Scientist: A tryptophan sits in an arginine-rich loop of our target, uroporphyrin-III C-methyltransferase from Burkholderiales, and a 76-residue helical minibinder is modelled against it.

The target sequence is: MPHAKRKSLKIFVKRAYEDATPEDGYRVLVDRLWPRGRSKEILALGQWARDLAPSAALRKWFGHTPTRWEAFQRRYRLELDAQEQQQRMRSLLADAKGQPITLVYGAKDEEHNQAIVLRDVLSHLSEE

The starting binder is: GAEEEFRLDVESIIEFVADALKAVNGNPDLEDLEFLVSELREQYGEDARRVVEAAAEKADPETAELLRRVLVVMDQ

Predicted complex (target, then binder):
Amino acid sequence: MPHAKRKSLKIFVKRAYEDATPEDGYRVLVDRLWPRGRSKEILALGQWARDLAPSAALRKWFGHTPTRWEAFQRRYRLELDAQEQQQRMRSLLADAKGQPITLVYGAKDEEHNQAIVLRDVLSHLSEE
Amino acid sequence: GAEEEFRLDVESIIEFVADALKAVNGNPDLEDLEFLVSELREQYGEDARRVVEAAAEKADPETAELLRRVLVVMDQ
């Protein structure tokens, strides 16, 4: 049997304070804190994956410090290597049911945040 | 509505602080408290104190105690 269906999953990132659109597909919040002032209806989440967010210890160490970004990515990938996190990520991919996935995040720095790393990890996992 | 949004804010703060307690095995130091204050102020701005106060009223005793310590640091 061919295995070609493992490809072409599209995974995006979007700030919680930008409008949800139908093109977002399966929307997954990847923060431990709820986005300030957003209702469930406005966020239109398929899932709140707070347990996939970086640990409190890692967030404290990172401190939004740009020079730590490369090390943060490595440490967060190590957290995501845990068996429970792998199971959560595979369940997330299955729950999306082939839709695009949009990782929703609250951070102001759109280039140095956990959603960027998780998008890359999920994209790789979906290709296996 | 505004009441649902506030309740969601309060609930997420309780869970966030409870997870932080587990990460320090129930024994946070001043740096841990300052980190929590910084994160909560970044998230909630001028509303941070109000939502933390409400969270302390609703949380289990151990989490509530940490939240009250956070409030003390916020006031400094």

How do the two fit together?

Colleague: All the structures and binding effects here come from computation, and none has been measured. The binder's first two helices flank target Leu33 and Trp34, while its acidic side chains pair with target Arg32, Arg36, Arg50, Arg59 and Lys60. Each step is compared with the running best, initially the starting design.

Scientist: What does L8I do in the first helix?

Colleague: It is predicted to be tolerated, with no gain. Isoleucine rests against target Trp34 and Lys40 as leucine does, although binder Glu5 loses contact with target Arg38. Either hydrophobic shape seems to fit, and Leu8 stays.

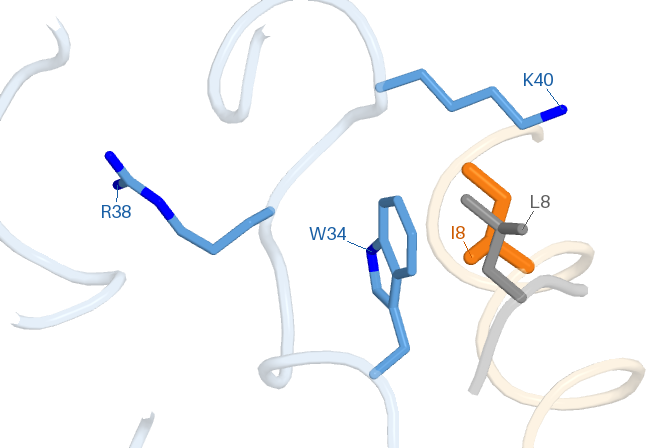
L8I beside target Trp34, Arg38 and Lys40, with the old side chain gray, the new one orange and target residues blue. Dashes in these pictures mark polar contacts in a single prediction; the text goes by what most predictions agree on, which may be fewer bonds.

Scientist: And Q43F, in the second helix?

Colleague: The predicted effect is neutral, so Gln43 stays. Glutamine lies against target Leu33 and hydrogen-bonds to the backbone of target Trp34. Phenylalanine's side chain cannot make that bond, but its placement is uncertain, leaving the tolerance unexplained.

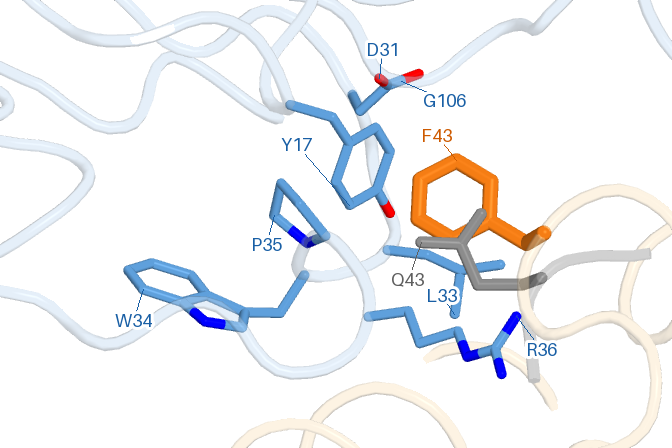
Q43F with target Tyr17, Leu33, Trp34 and Arg36.

Scientist: What about shortening binder Glu5 with E5D?

Colleague: That is expected to hurt, and it is dropped. Glutamate lies along target Gly37, Arg38 and Ser39, while aspartate has no reliable placement. Holding the charge closer to the helix may suit this loop poorly.

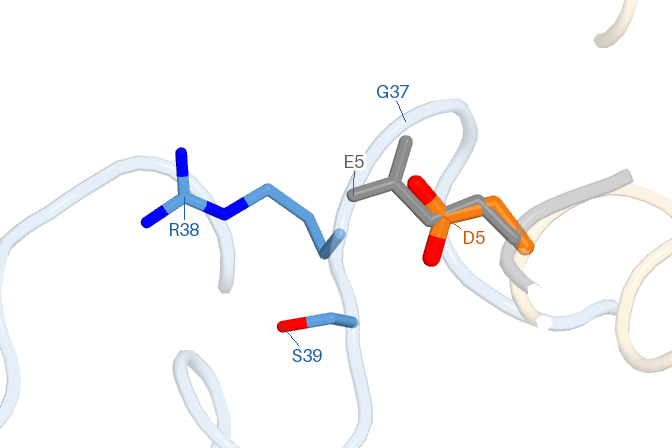
E5D with target Gly37, Arg38 and Ser39.

Scientist: Suppose E4N and S12V come together?

Colleague: The pair gives a predicted loss. Binder Glu4 sits near the like-charged target Glu41, while binder Ser12 nestles among target Leu33, Trp34 and Trp48 and hydrogen-bonds to the Trp34 backbone. Losing that hydroxyl could outweigh any relief of repulsion, but neither new residue is placed reliably, and their effects cannot be separated.

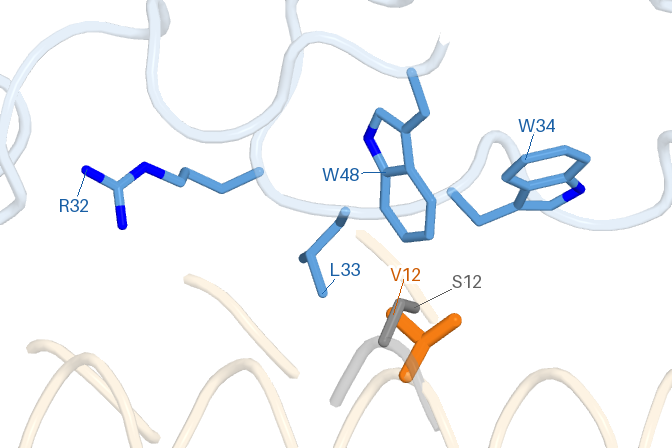
S12V with target Arg32, Leu33, Trp34 and Trp48.

Scientist: How does E42Y fare in the second helix?

Colleague: Little change is predicted. Glutamate only grazes target His64, whereas tyrosine lies against target His64 and Lys108 and hydrogen-bonds to the latter's backbone. The added contact brings no evident benefit, so Glu42 remains.

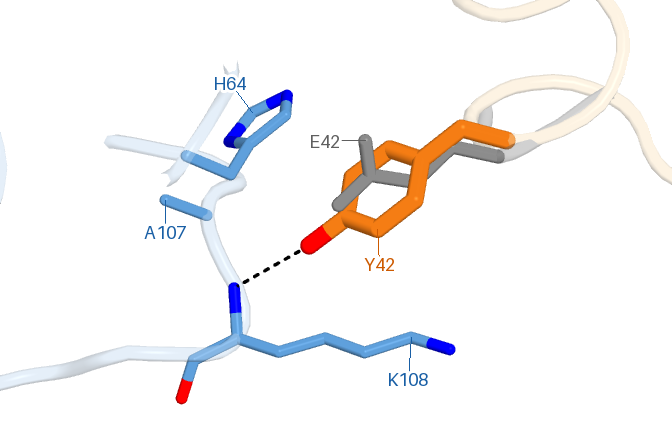
E42Y with target His64, Ala107 and Lys108.

Scientist: What happens with F35P and Q43D in that same helix?

Colleague: Together they are predicted to destabilize the complex, so the start remains the running best. Binder Phe35 covers target Arg59 and Lys60, and binder Gln43 meets target Leu33 and Trp34. Neither replacement can be positioned with confidence. Proline might disturb the helix, or aspartate might suit the target loop poorly.

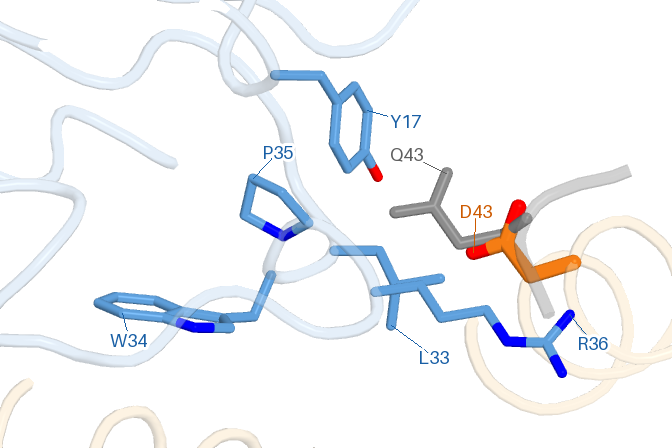
Q43D with target Tyr17, Leu33, Trp34, Pro35 and Arg36.

Scientist: Back in the first helix, what about E5A?

Colleague: It brings a large predicted gain and becomes the running best. Alanine keeps the contact with target Gly37 and gives up those with Arg38 and Ser39, while binder Asp9 gains a hydrogen bond to the Gly37 backbone. A small, neutral, helix-favoring residue may settle against this loop more easily than either acid.

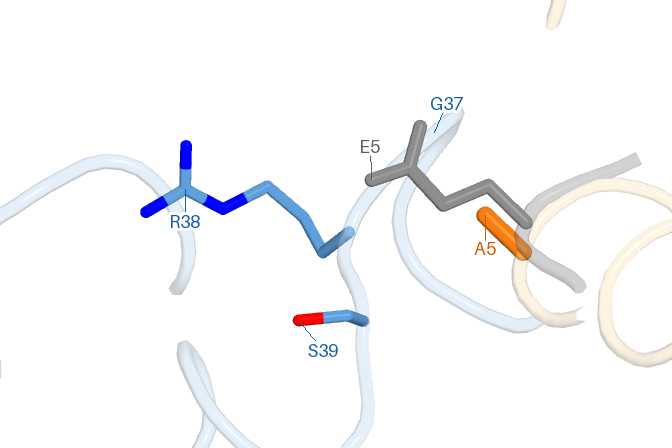
E5A with target Gly37, Arg38 and Ser39.

Scientist: And adding D9A, one turn along?

Colleague: That is expected to help greatly, and it is carried forward with E5A. The bond to target Gly37 goes, and alanine only brushes target Trp34. Elsewhere, binder Gln43 gains a hydrogen bond to target Tyr17. Perhaps stripping water from aspartate costs more than its bond repays, or alanine steadies the helix. The contacts alone hardly explain so large an effect.

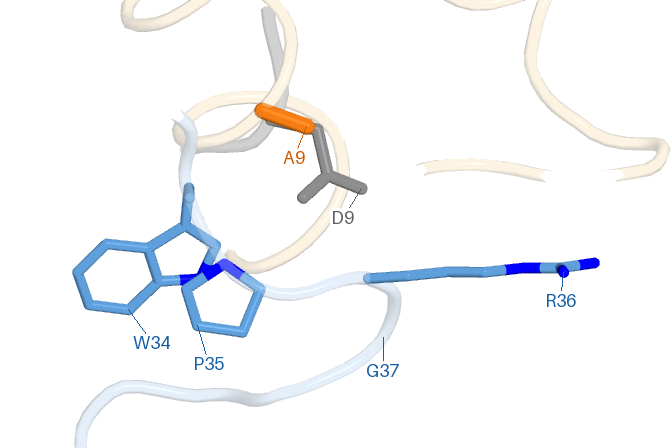
D9A with target Trp34, Pro35, Arg36 and Gly37.

Scientist: What does Q43E do on that background?

Colleague: It is predicted to be tolerated, but is not kept. Like glutamine, glutamate hydrogen-bonds to target Tyr17 and touches target Leu33. It adds a bond to the backbone of target Arg36, and binder Tyr44 gains contact with Leu33. The cost of partly burying a charge may cancel those additions.

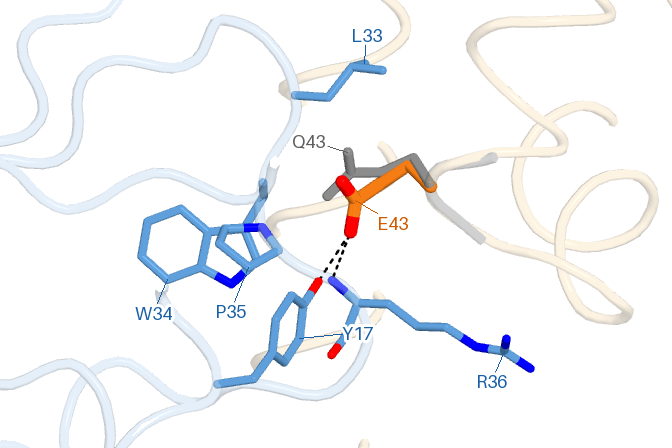
Q43E with target Tyr17, Leu33, Trp34, Pro35 and Arg36.

Scientist: How about E15L in the first helix with Q43N in the second?

Colleague: The combination is predicted to be advantageous, and both join the running best. Binder Leu15 gives up glutamate's salt bridge to target Arg50 but still leans on that side chain. Binder Asn43 keeps the contact with target Leu33 and hydrogen-bonds to the target's Trp34 backbone instead of Tyr17. Binder Tyr44 also gains contact with Leu33. Leucine may suit the arginine's hydrocarbon stem, and the shorter amide may fit the loop, but neither can be credited alone.

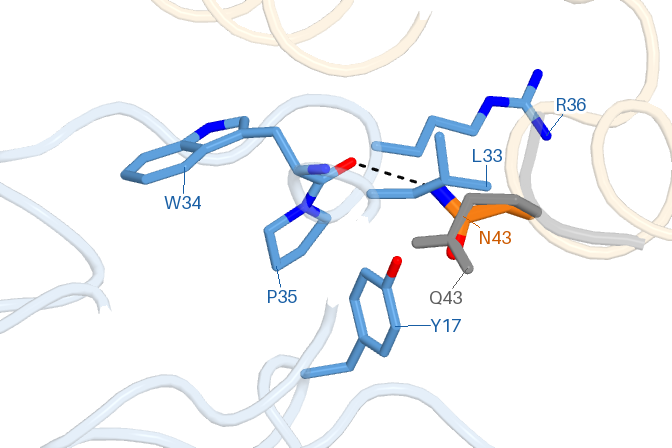
Q43N with target Tyr17, Leu33, Trp34, Pro35 and Arg36.

Scientist: What if F35P now comes by itself?

Colleague: The predicted effect is neutral, and Phe35 stays. Proline keeps the contact with target Lys60 but loses target Arg59, while binder Phe16 shifts from target Arg32 to Arg59, possibly compensating. This casts suspicion on Q43D in the earlier pair, although the background has changed.

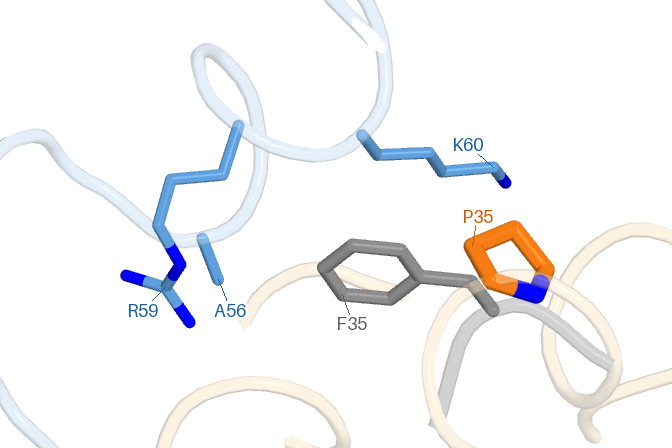
F35P with target Ala56, Arg59 and Lys60.

Scientist: And E4I with E46N, which is in the loop after the second helix?

Colleague: They are predicted to be damaging. In the running best, binder Glu4 rests against target Lys40 and hydrogen-bonds to its backbone. Isoleucine makes no lasting contact, and binder Ala5 loses a contact it now has with target Arg38. Binder position 46 only skims target Arg36 either way. That points toward position 4, without isolating it.

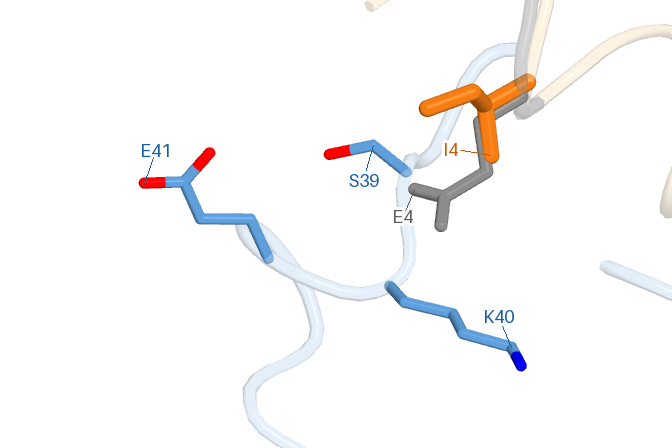
E4I with target Ser39, Lys40 and Glu41.

Scientist: What about E4S together with Y44M, at the end of the second helix?

Colleague: The predicted effect is strongly negative. Serine loses the hold on target Lys40. Binder Tyr44 lies against target Leu33 and Arg36, hydrogen-bonds to the target's Trp34 backbone, and bonds to Arg36 through its own backbone. Methionine scarcely reaches Trp34 or Arg36. Binder Asn43 also loses its bond to Trp34, and binder Asp47 its salt bridge to Arg36. Either mutation could contribute.

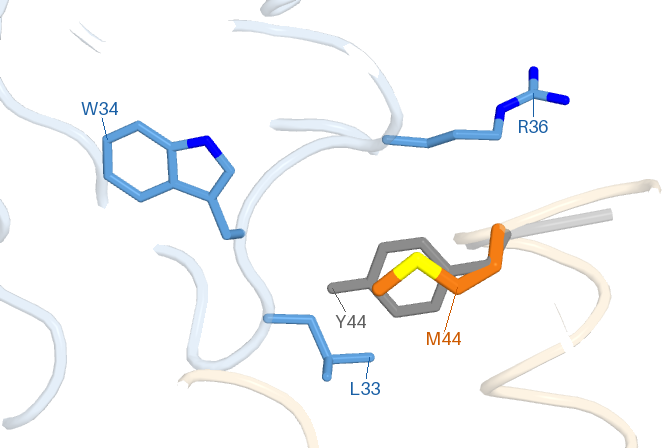
Y44M with target Leu33, Trp34 and Arg36.

Scientist: What does Y44V do alone?

Colleague: It gives a large predicted loss, so Tyr44 stays. Valine retains only a glancing contact with target Arg36, and the salt bridge from binder Asp47 disappears again. This step isolates position 44, suggesting that tyrosine both grips the loop and helps position Arg36 for the binder's third helix.

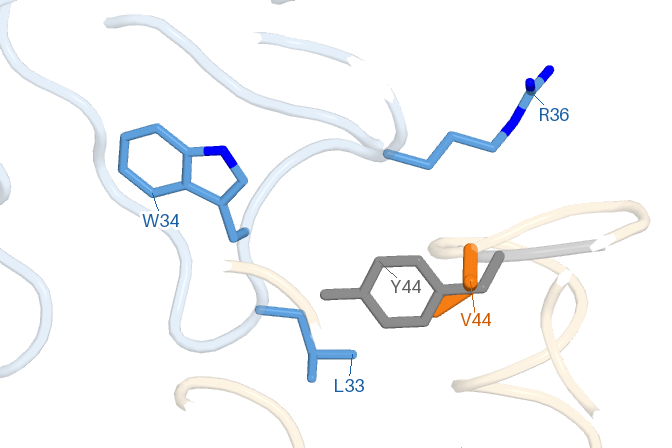
Y44V with target Leu33, Trp34 and Arg36.

Scientist: How does E42Q compare?

Colleague: It is expected neither to help nor to hurt, and is not adopted. Glutamine turns a faint contact with target His64 into closer packing and a hydrogen bond. As with tyrosine here, engaging that histidine seems to add little.

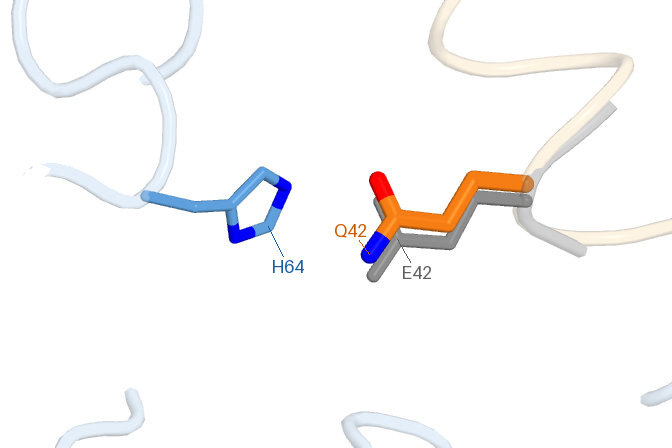
E42Q with target His64.

Scientist: Suppose A20Q, in the first helix, is paired with N43T?

Colleague: That is predicted to destabilize the complex, and the binder sits differently. Binder Ala20 has no persistent contact, but glutamine there meets target Leu33 and Trp34 and bonds to the Trp34 backbone. Binder Thr43 loses asparagine's contacts with those residues and just grazes target Arg36. The new arrangement appears less favorable, though neither mutation can be singled out.

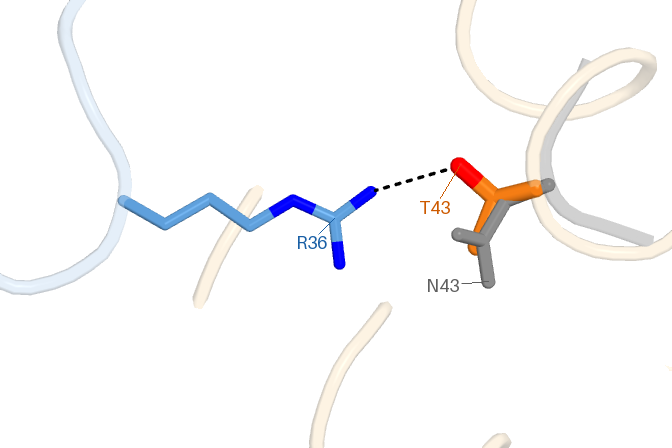
N43T with target Arg36, the old binder superimposed on the new pose.

Scientist: What about G1D, at the binder's amino terminus?

Colleague: It is predicted to be tolerated, without benefit, so Gly1 stays. Both residues make only marginal contact with target Ser39, so the position is probably too peripheral to matter much.

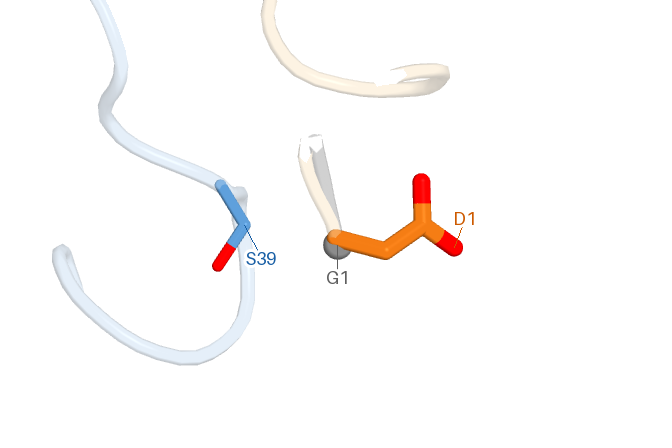
G1D with target Ser39.

Scientist: And S12E?

Colleague: That is expected to hurt badly. Serine fits among target Leu33, Trp34 and Trp48 with its bond to the Trp34 backbone, whereas glutamate has no dependable placement. The space probably cannot take a larger, charged group, and a tight fit would also agree with the loss in the pair containing S12V.

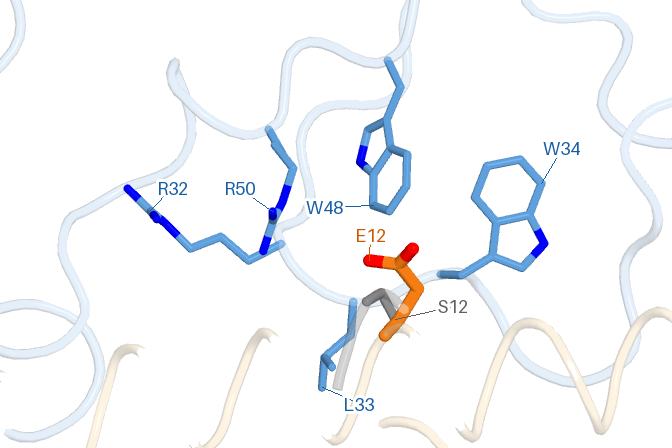
S12E with target Arg32, Leu33, Trp34, Trp48 and Arg50.

Scientist: What do E31W and E39Y do in the second helix?

Colleague: They are predicted to be highly damaging. Binder Trp31 lies against target Lys60, which glutamate only brushes. Binder Tyr39 contacts target Leu33 and Arg59 but gives up the salt bridge to Arg59. The bond from binder Asn43 to target Trp34 and the bridge from binder Asp47 to target Arg36 also go. Added bulk or lost charge may be responsible, at either position.

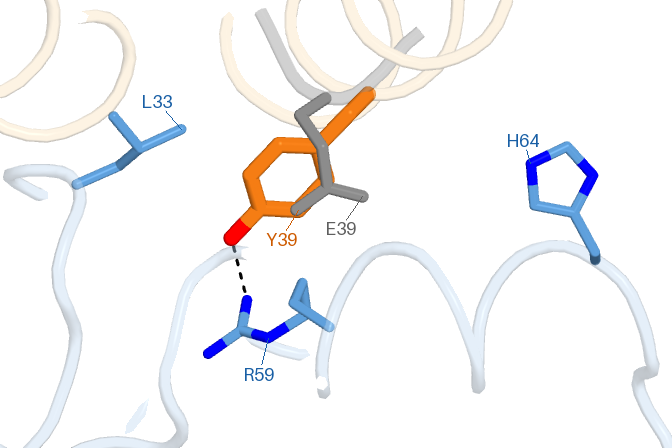
E39Y with target Leu33, Arg59 and His64.

Scientist: Which design comes out best overall?

Colleague: The one carrying E5A, D9A, E15L and Q43N, with a large predicted gain over the start and a confidently modelled interface.

Its sequence is: GAEEAFRLAVESIILFVADALKAVNGNPDLEDLEFLVSELRENYGEDARRVVEAAAEKADPETAELLRRVLVVMDQ

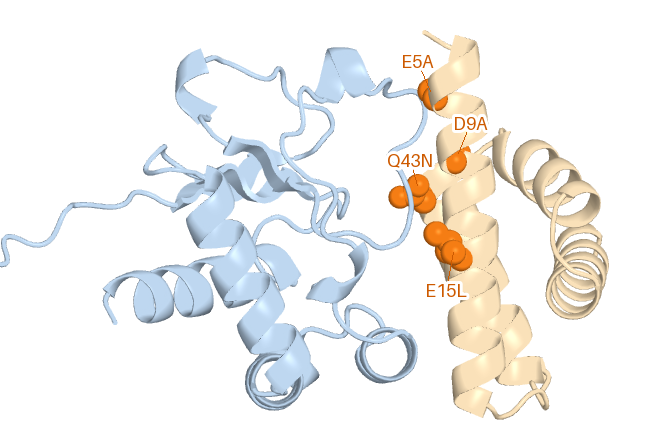
The whole final complex, with the target pale blue, the binder pale orange and side chains that differ from the start as orange spheres.

Scientist: So what does this target want from a binder?

Colleague: The predictions favor a close fit to the target loop from Leu33 to Arg36. On the binder, that means a small Ser12, an amide at Asn43 and an aromatic Tyr44, all hydrogen-bonding to the target's Trp34 backbone, though position 43 accepts some alternatives. Hydrophobic binder Leu8, Phe16 and Leu40 surround target Leu33 and Trp34. Alanine is favored over an acid at binder positions 5 and 9, and Leu15 is favored in combination with Asn43.

Although the site is basic, acids seem most useful where they have a definite partner: binder Asp19 with target Arg32 and Arg50, binder Asp32 with target Lys60, binder Glu39 with target Arg59, and binder Asp47 with target Arg36. Binder Glu4 is probably worth keeping too, though it changes only in paired mutations.

The predictions argue against enlarging binder Ser12, swapping Tyr44 for an aliphatic residue, or putting aromatics at positions 31 and 39 together. Extra contacts at binder position 42 bring no predicted gain, so the fit around the target's tryptophan loop comes first.